Interviewer: What chemical problem does this site pose?

Designer: The target, a DUF4920 domain-containing protein from Flavobacteriaceae, mixes aromatic and methionine side chains with charged ones across loops, strands and a helix. A binder has to cover the greasy parts without burying a charge unpaired. All structures and outcomes here come from computation, not from measurement.

Interviewer: The target sequence is: MKGFNILLVVLFVSFSSVGQDSQGNENGLKSYGAAITLENTKEAKHMLDAYHTMTAADTLQTKFTARVKEVCKVKGCWMKLDMANGEEVMVRFKDYGFFMPTDIEGKDVVVNGLAFVEEMNVEDQRHYAKDGGASDEEIGKIVTPKRTLGFEADGVLLKQ

The starting binder, a three-helix miniprotein, is: EDLKERVFFALIEGYLYYKEKGYSRDEMERELKGFILGFRDYMSAEEMMDLLYRMFFMLMPRR

Co-folded model of the target and the binder:
């Protein structure tokens, strides 16, 4: 048996109470993470255009608005934003210092932080599939690079 | 059943712990991957691949 990390098992069992804090306000906006303003906020379509010019070597500090497509149902520790034409952005939160509510699908947000693009080539995808126990048939279906539009949010405004 | 999401939350806690202890990206990847693989008999290959991908995404961008 390859090394069993008792520390990670203890963390799994001891599920921490990492909660979310929001700074409610009277304008129908709730703030998560660092306080941000609405100034210089890109629309989702314009931000998608920016992503299309980026490579894996690029990062972009930016702020944009989009609609929440999906959010982690356990603790709101990730979310996906609907950008346009079926494309989405996967959001993680800086240092995991805050999370989103689990019931925000369909609501609009403003995210401030670091945009990036990640591409996993076929070879690496197949290695992960093999490690995870995929059959040769399943591995054989992996034939295109996996491109992910990513964002690390340091602050989020949620419209109620 | 939400075992995959609970395992992912544990990955977040592990990541924060190893980062605080000064582990390199490669060291963190090794430890977190080993943790995920311990669940191989309790999940589908698709679920395992998703967790491995989320670990990869968690560690990106490289700097």
């Amino acid at each position: 048996m390859k090394g069993f990390n008792i520390l990670l098992v203890v963390l799994f069992v001891s599920f921490s109470s990492v909660g979310q804090d929001s700074q409610g306000n009277e304008n129908g906006l709730k703030s998560y993470g660092a306080a941000i303003t609405l100034e210089n906020t890109k629309e989702a379509k314009h931000m998608l255009d920016a992503y299309h010019t980026m490579t894996a070597a690029d990062t972009l500090q930016t702020k944009f608005t989009a609609r929440v497509k999906e959010v982690c149902k356990v603790k709101g520790c990730w979310m996906k934003l609907d950008m346009a034409n079926g494309e989405e952005v996967m959001v993680r939160f800086k240092d995991y210092g805050f999370f989103m509510p689990t019931d925000i699908e369909g609501k609009d947000v403003v995210v401030n932080g670091l945009a990036f693009v990640e591409e996993m080539n076929v070879e690496d995808q197949r290695h992960y599939a093999k490690d995870g126990g995929a059959s040769d048939e399943e591995i054989g279906k992996i034939v295109t690079p996996k491109r992910t539009l990513g964002f690390e949010a340091d602050g989020v405004l949620l419209k109620q | 059943e939400d075992l995959k999401e609970r395992v992912f939350f544990a990955l977040i806690e592990g990541y924060l712990y190893y980062k605080e202890k000064g582990y390199s990206r490669d060291e963190m990847e090794r430890e977190l991957k080993g943790f995920i693989l311990g669940f191989r008999d309790y999940m589908s290959a698709e679920e395992m691949m998703d967790l491995l991908y989320r670990m990869f995404f968690m560690l990106m961008p490289r700097r």

What does phenylalanine 8 to tyrosine do in helix 1?

Designer: It is predicted to destabilize the complex. Either ring lies against the target's Cys77 and Trp78, and the hydroxyl finds no partner. Elsewhere, the binder's Tyr53 loses its hydrogen bond to the target's Thr148.

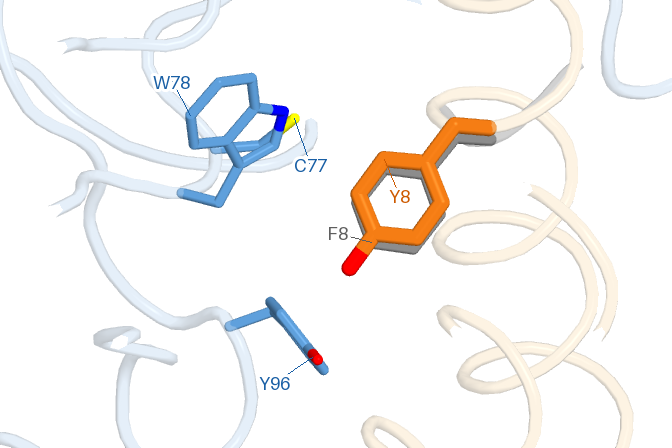
Phenylalanine 8 to tyrosine near Cys77, Trp78 and Tyr96, with the old side chain gray, the new one orange and target residues blue. The close-ups each come from a single predicted structure, whose polar contacts are dashed; the text goes by what most predictions agree on, which may be fewer bonds.

Interviewer: And isoleucine 12 to methionine, in the same helix?

Designer: Predicted affinity decreases. The flexible methionine keeps the target's Tyr96 but trades Cys77 for Phe99, and the binder's Lys19 loses its salt bridge to Asp95. Branched isoleucine may fit this spot more snugly.

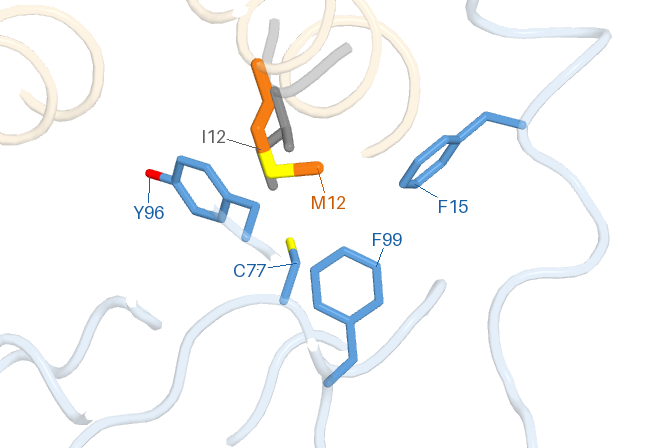
Isoleucine 12 to methionine, with the target's Cys77, Tyr96 and Phe99.

Interviewer: What about arginine 54 to phenylalanine with phenylalanine 57 to asparagine, in helix 3?

Designer: The pair is predicted to stabilize the complex, and becomes the best design so far. The binder shifts: position 54 moves from the target's Trp78 to Met90, a natural partner for a nonpolar ring. Position 57 leaves a broad patch around Met90, Arg92 and Phe116 to sit by Glu118. Neither edit can be credited separately.

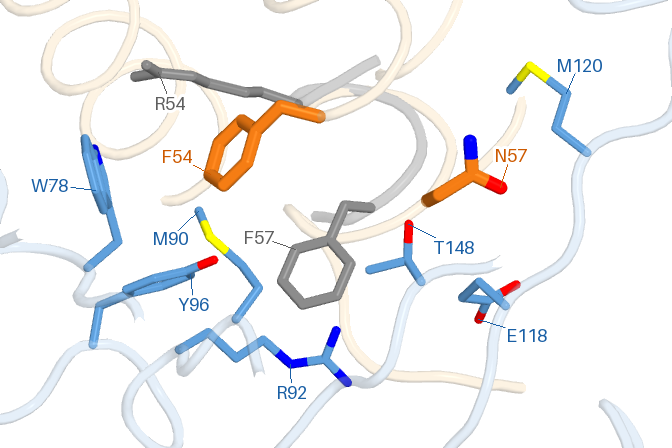
Arginine 54 to phenylalanine and phenylalanine 57 to asparagine, with the target's Trp78, Met90 and Glu118.

Interviewer: Next come glutamate 13 to glutamine, leucine 16 to isoleucine and arginine 62 to glutamine.

Designer: They are expected to reduce affinity greatly. Position 13 still has no stable contact, and 16 stays on the target's Tyr96. In the binder's tail, Gln62 still touches Glu118 but gives up arginine's salt bridge to it and hydrogen bonds to the Ala56 and Val117 backbone. That loss may contribute.

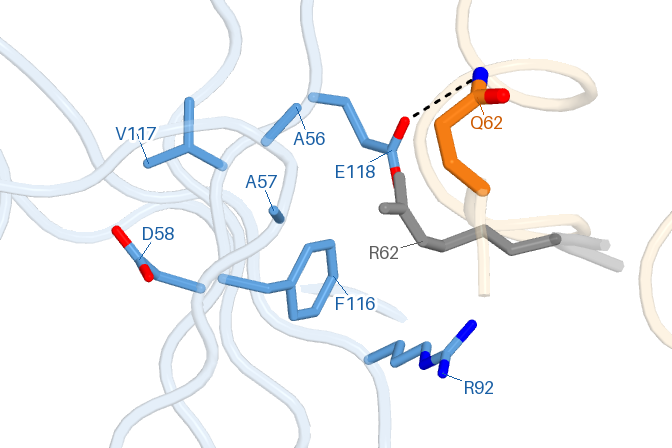
Arginine 62 to glutamine, with the target's Ala56, Val117 and Glu118.

Interviewer: Suppose glutamate 13 and arginine 62 both go to lysine?

Designer: Predicted affinity decreases. Lys13 reaches the target's Phe15, while Lys62 moves the salt bridge from Glu118 to Asp124. Lysine keeps the charge but not arginine's spread of hydrogen bonds, though either edit could be responsible.

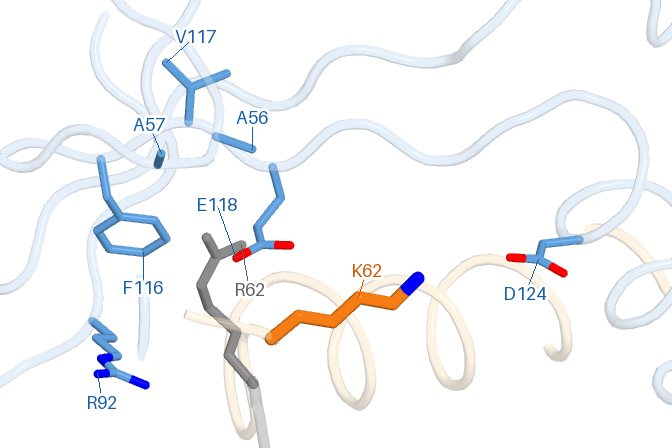
Arginine 62 to lysine, with the target's Glu118 and Asp124.

Interviewer: How does methionine 49 to leucine fare in helix 3?

Designer: It is predicted to destabilize the complex severely. The side chain moves from the target's Ala129 to Tyr128. An unbranched chain may settle better against this target helix, but the contacts hardly explain so large an effect.

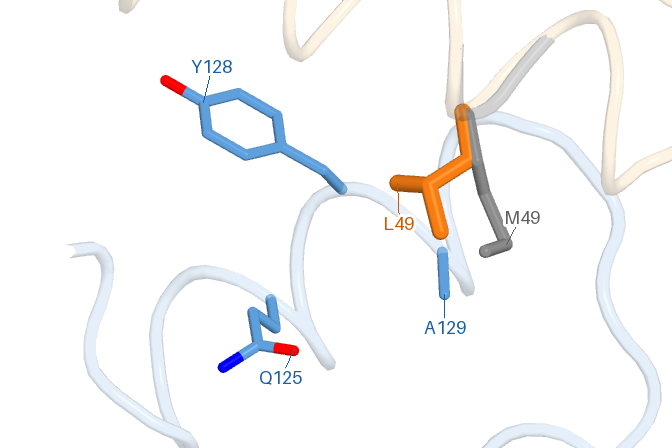
Methionine 49 to leucine near the target's Gln125, Tyr128 and Ala129, with the old binder overlaid on the new pose.

Interviewer: And lysine 33 to tyrosine, in helix 2?

Designer: This is expected to enhance affinity, so it joins the best design so far. Lysine's salt bridge to the target's Asp131 gives way to a hydrogen bond, and the ring rests on both Asp131 and Tyr128. Adding packing while keeping a polar link probably helps, although the whole pose also moves.

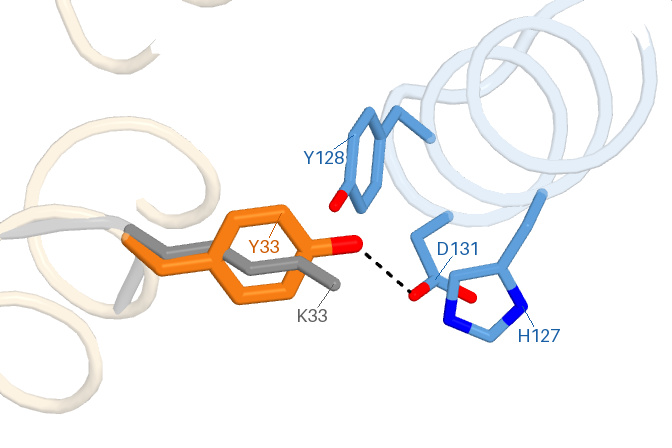
Lysine 33 to tyrosine near the target's Tyr128 and Asp131, with the old binder overlaid on the new pose.

Interviewer: What happens with leucine 52 to phenylalanine, in helix 3?

Designer: Predicted affinity decreases sharply. Leucine sits against the target's Tyr128, but the variant has no reliable modelled placement, so there are no new contacts to explain the drop.

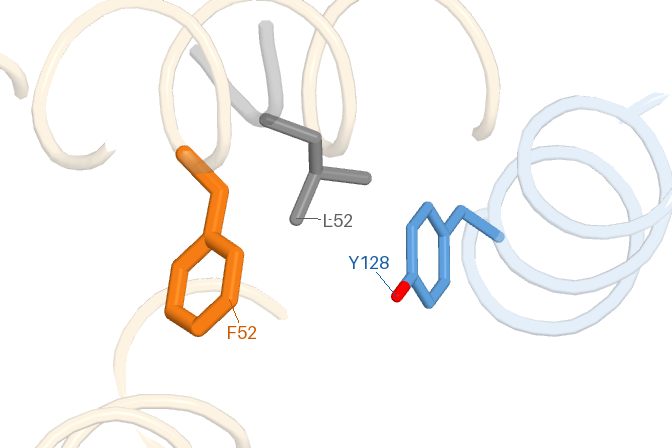
Leucine 52 to phenylalanine beside the target's Tyr128, with the variant overlaid on the earlier pose.

Interviewer: And glutamate 1 to glutamine, phenylalanine 8 to tyrosine and leucine 52 to phenylalanine together?

Designer: This candidate is predicted to stabilize the complex, and all three edits carry forward. Gln1 has no lasting contact, Tyr8 stays on the target's Trp78, and Phe52 meets Tyr128. The binder's Arg40 and Met48 gain contacts with Gly133 and Gly132. Two of these edits fared poorly alone in earlier designs, so context seems to matter, in a way the contacts leave unexplained.

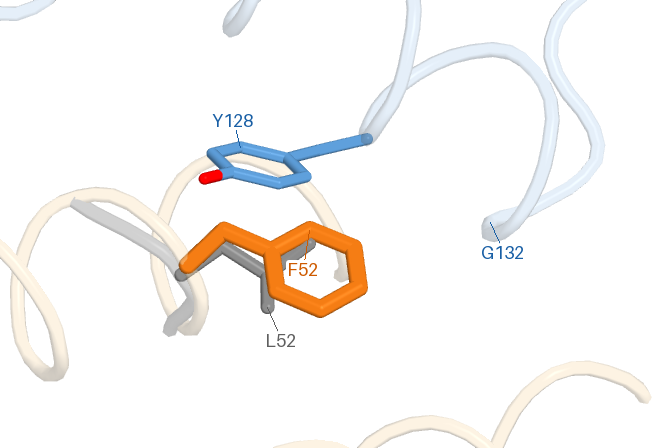
Leucine 52 to phenylalanine, with the target's Tyr128 and Gly132.

Interviewer: What of glutamate 5 to isoleucine with tyrosine 53 to tryptophan?

Designer: They are expected to reduce affinity substantially. Ile5 touches the target's Val74 but cannot keep glutamate's hydrogen bond to the Lys73 backbone. Trp53 loses tyrosine's bond to Gln125. Helix 1 also sheds contacts with Trp78, Cys77 and Phe99, so the damage may be spread over both sites.

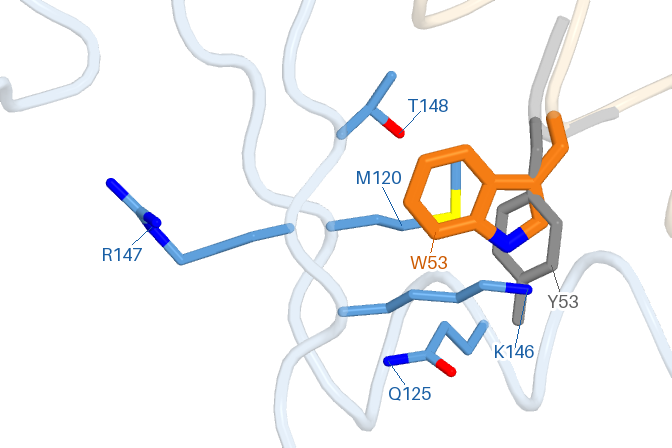
Tyrosine 53 to tryptophan, with the target's Met120, Gln125, Lys146 and Thr148.

Interviewer: And tyrosine 53 to phenylalanine with phenylalanine 56 to proline?

Designer: Predicted affinity decreases. Phe53 keeps its neighbors but has no hydroxyl for the target's Gln125. Pro56 leaves Tyr128 and only grazes Met120 and Glu118, and proline can also distort a helix. Both are plausible costs.

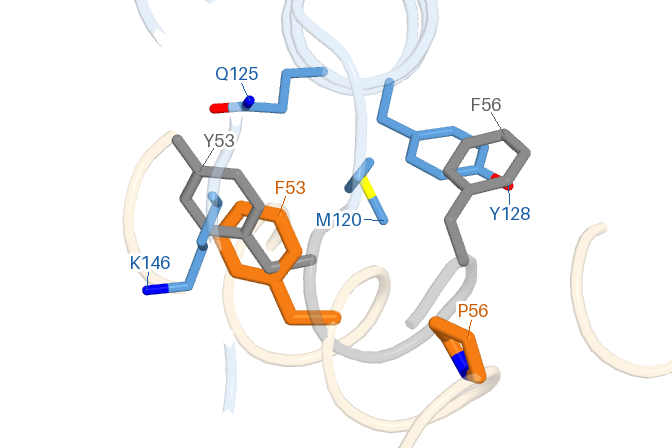
Tyrosine 53 to phenylalanine and phenylalanine 56 to proline, with the target's Met120, Gln125 and Tyr128.

Interviewer: What about phenylalanine 56 to arginine alone?

Designer: Predicted affinity is essentially unchanged, and the edit is not kept. Arginine still covers the target's Met120 and Tyr128, adding a hydrogen bond to Tyr128 and a salt bridge to Asp124. Those gains may only repay the cost of stripping water from its charge.

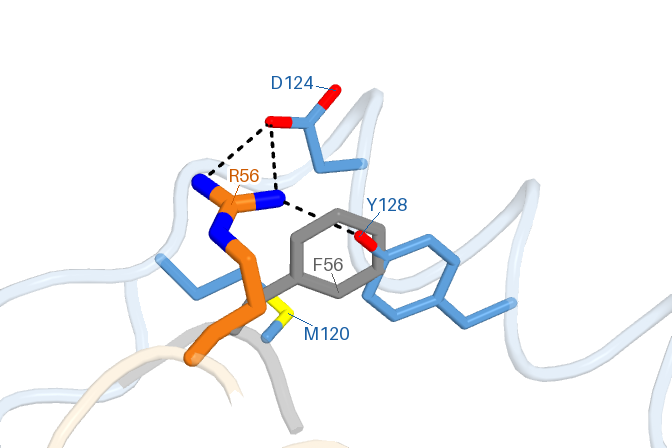
Phenylalanine 56 to arginine, with the target's Met120, Asp124 and Tyr128.

Interviewer: Then methionine 48 to valine with phenylalanine 56 to leucine?

Designer: The pair is predicted to destabilize the complex. Val48 remains on the target's Gly132, and Leu56 on Met120 and Tyr128. With partners unchanged, the cause is uncertain, though smaller side chains may cover them less fully.

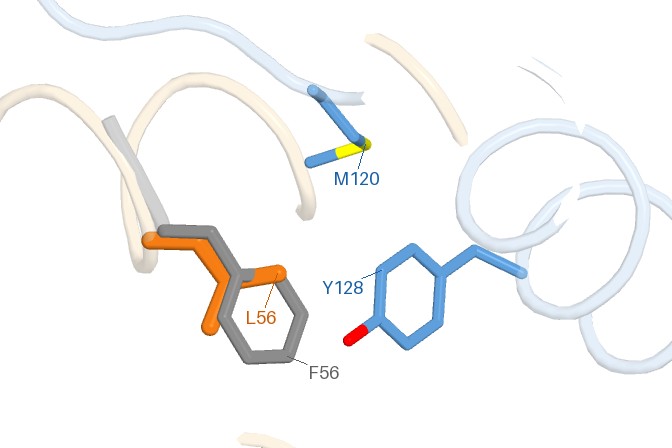
Phenylalanine 56 to leucine, with the target's Met120 and Tyr128.

Interviewer: How does phenylalanine 52 to isoleucine compare?

Designer: It leaves predicted affinity about level, so Phe52 stays. Isoleucine also lies against the target's Tyr128, suggesting that this position needs nonpolar contact more than a ring.

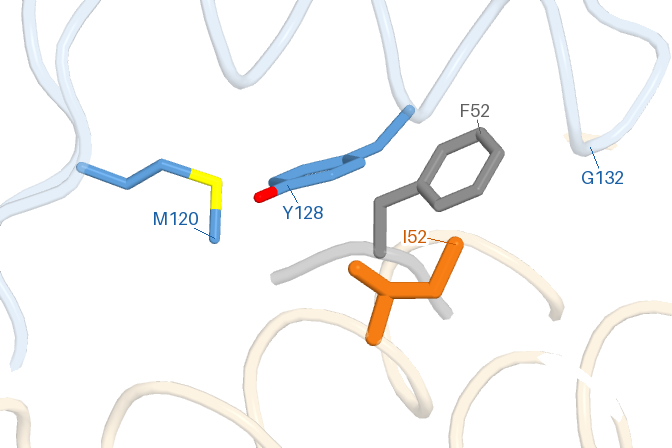
Phenylalanine 52 to isoleucine, with the target's Met120, Tyr128 and Gly132.

Interviewer: And leucine 16, arginine 40 and arginine 62, all to lysine?

Designer: Little change in affinity is expected, and none is kept. Lys16 still lies on the target's Tyr96. In helix 2, Lys40 keeps Gly132 but loses Gly133 and the hydrogen bond to the Asp131 backbone. Lys62 swaps the Glu118 salt bridge for a backbone hydrogen bond. Neither arginine appears indispensable here.

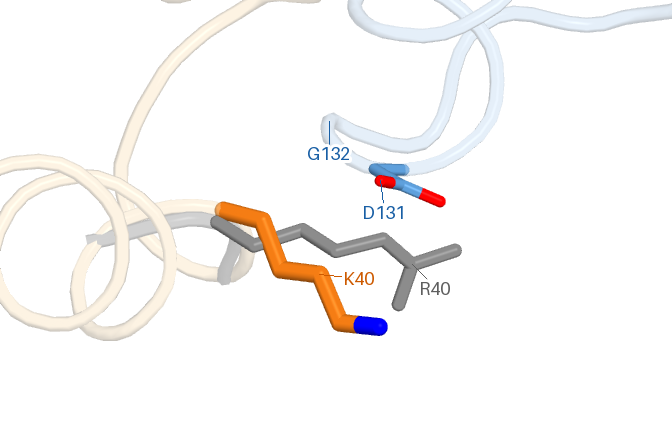
Arginine 40 to lysine near the target's Asp131 and Gly132, with the old binder overlaid on the new pose.

Interviewer: What follows from methionine 49 to aspartate with tyrosine 53 to arginine?

Designer: Predicted affinity decreases steeply. Short, charged Asp49 loses the target's Gln125 and only brushes Tyr128 and Ala129. Arg53 keeps a hydrogen bond to Gln125 but leaves Met120 and brings positive charge close to Lys146. Lost packing and repulsion probably both contribute.

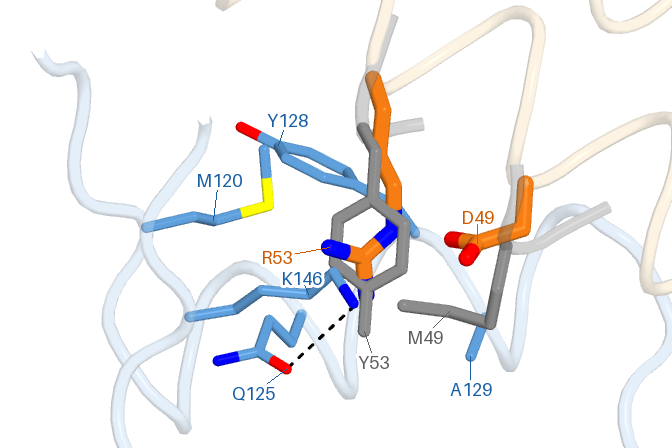
Methionine 49 to aspartate and tyrosine 53 to arginine, with the target's Gln125, Tyr128, Ala129 and Lys146.

Interviewer: And phenylalanine 56 to tyrosine?

Designer: The predicted stability of the complex is much the same, so Phe56 stays. The ring still spans the target's Met120 and Tyr128, and the hydroxyl adds no hydrogen bond.

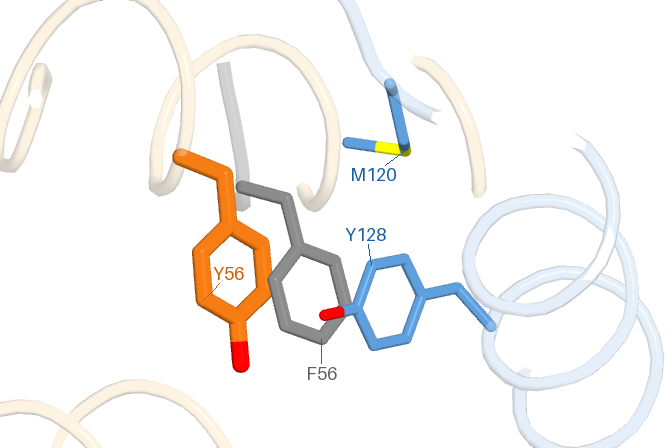
Phenylalanine 56 to tyrosine, with the target's Met120 and Tyr128.

Interviewer: What about arginine 40 to lysine with leucine 59 to glutamine?

Designer: They are expected to reduce affinity. Lys40 again loses the target's Asp131 and Gly133. At the end of helix 3, Gln59 exchanges packing on Tyr96 for a backbone hydrogen bond to Arg92. Since Lys40 was tolerated in another combination, suspicion falls on losing the leucine, though that edit is not isolated.

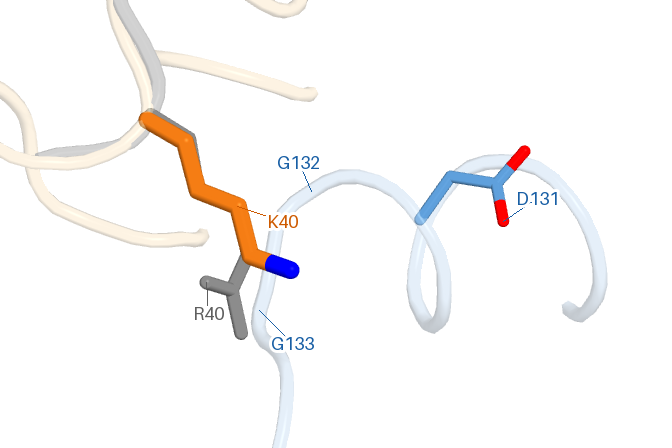
Arginine 40 to lysine near the target's Asp131, Gly132 and Gly133, with the old binder overlaid on the new pose.

Interviewer: And arginine 40 to valine, phenylalanine 56 to leucine and arginine 62 to methionine?

Designer: These are predicted to destabilize the complex. Val40 retains only the target's Gly132, Leu56 keeps Met120 and Tyr128, and Met62 abandons the Glu118 salt bridge for Thr59 and Phe116. Two polar links go and the binder repositions, so no single cause stands out.

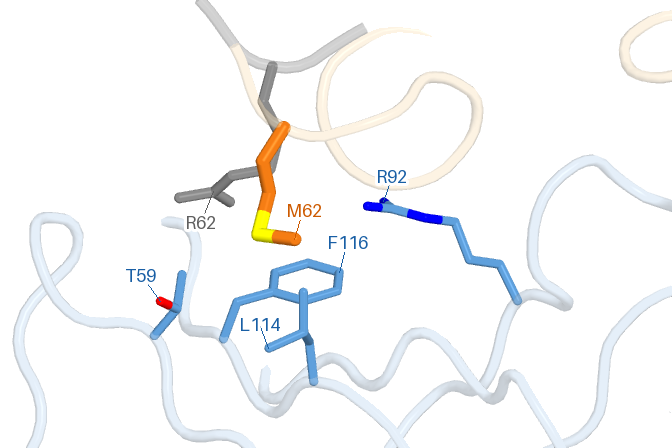
Arginine 62 to methionine near the target's Thr59 and Phe116, with the old binder overlaid on the new pose.

Interviewer: Which design is best overall?

Designer: The one carrying Gln1, Tyr8, Tyr33, Phe52, Phe54 and Asn57. Its modelled interface is confident, and its predicted affinity is far above that of the start.

Its sequence is: QDLKERVYFALIEGYLYYKEKGYSRDEMERELYGFILGFRDYMSAEEMMDLFYFMFNMLMPRR

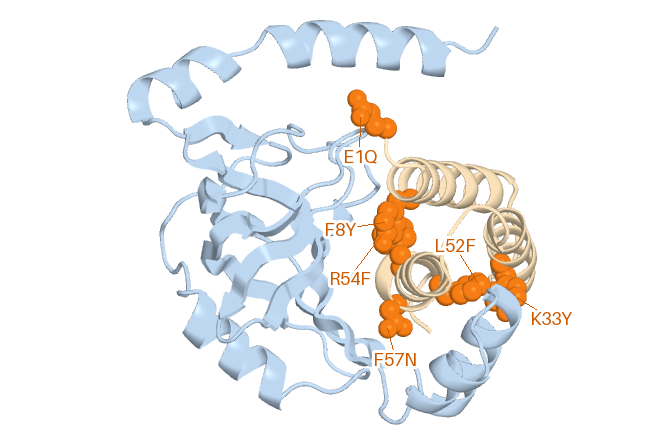
The whole final complex, with the target pale blue, the binder pale orange and side chains that differ from the start as orange spheres.

Interviewer: So what does this target want from a binder?

Designer: The predictions favor nonpolar cover around the target's Tyr128, with hydrogen bonds at the edges. That means binder Tyr33 reaching Asp131, methionine at 49, a hydrophobic residue at 52, and tyrosine at 53 bonding to Gln125. Position 56 accepts phenylalanine, tyrosine or arginine, all large enough to span Met120 and Tyr128.

On the target's strands, they favor binder Phe54 on Met90 paired with Asn57 near Glu118 and Thr148, while Met58 occupies the patch that Phe57 once held. The target's loops around Trp78 and Tyr96 suit rings at binder positions 8 and 9, isoleucine at 12 and probably leucine at 59.

They disfavor leucine at 49 and methionine at 12. With less certainty, since these edits came in combinations, they disfavor aspartate at 49, leucine or proline at 56, positive charge beside the target's Lys146, and removing the polar groups at binder positions 5, 53 and 62.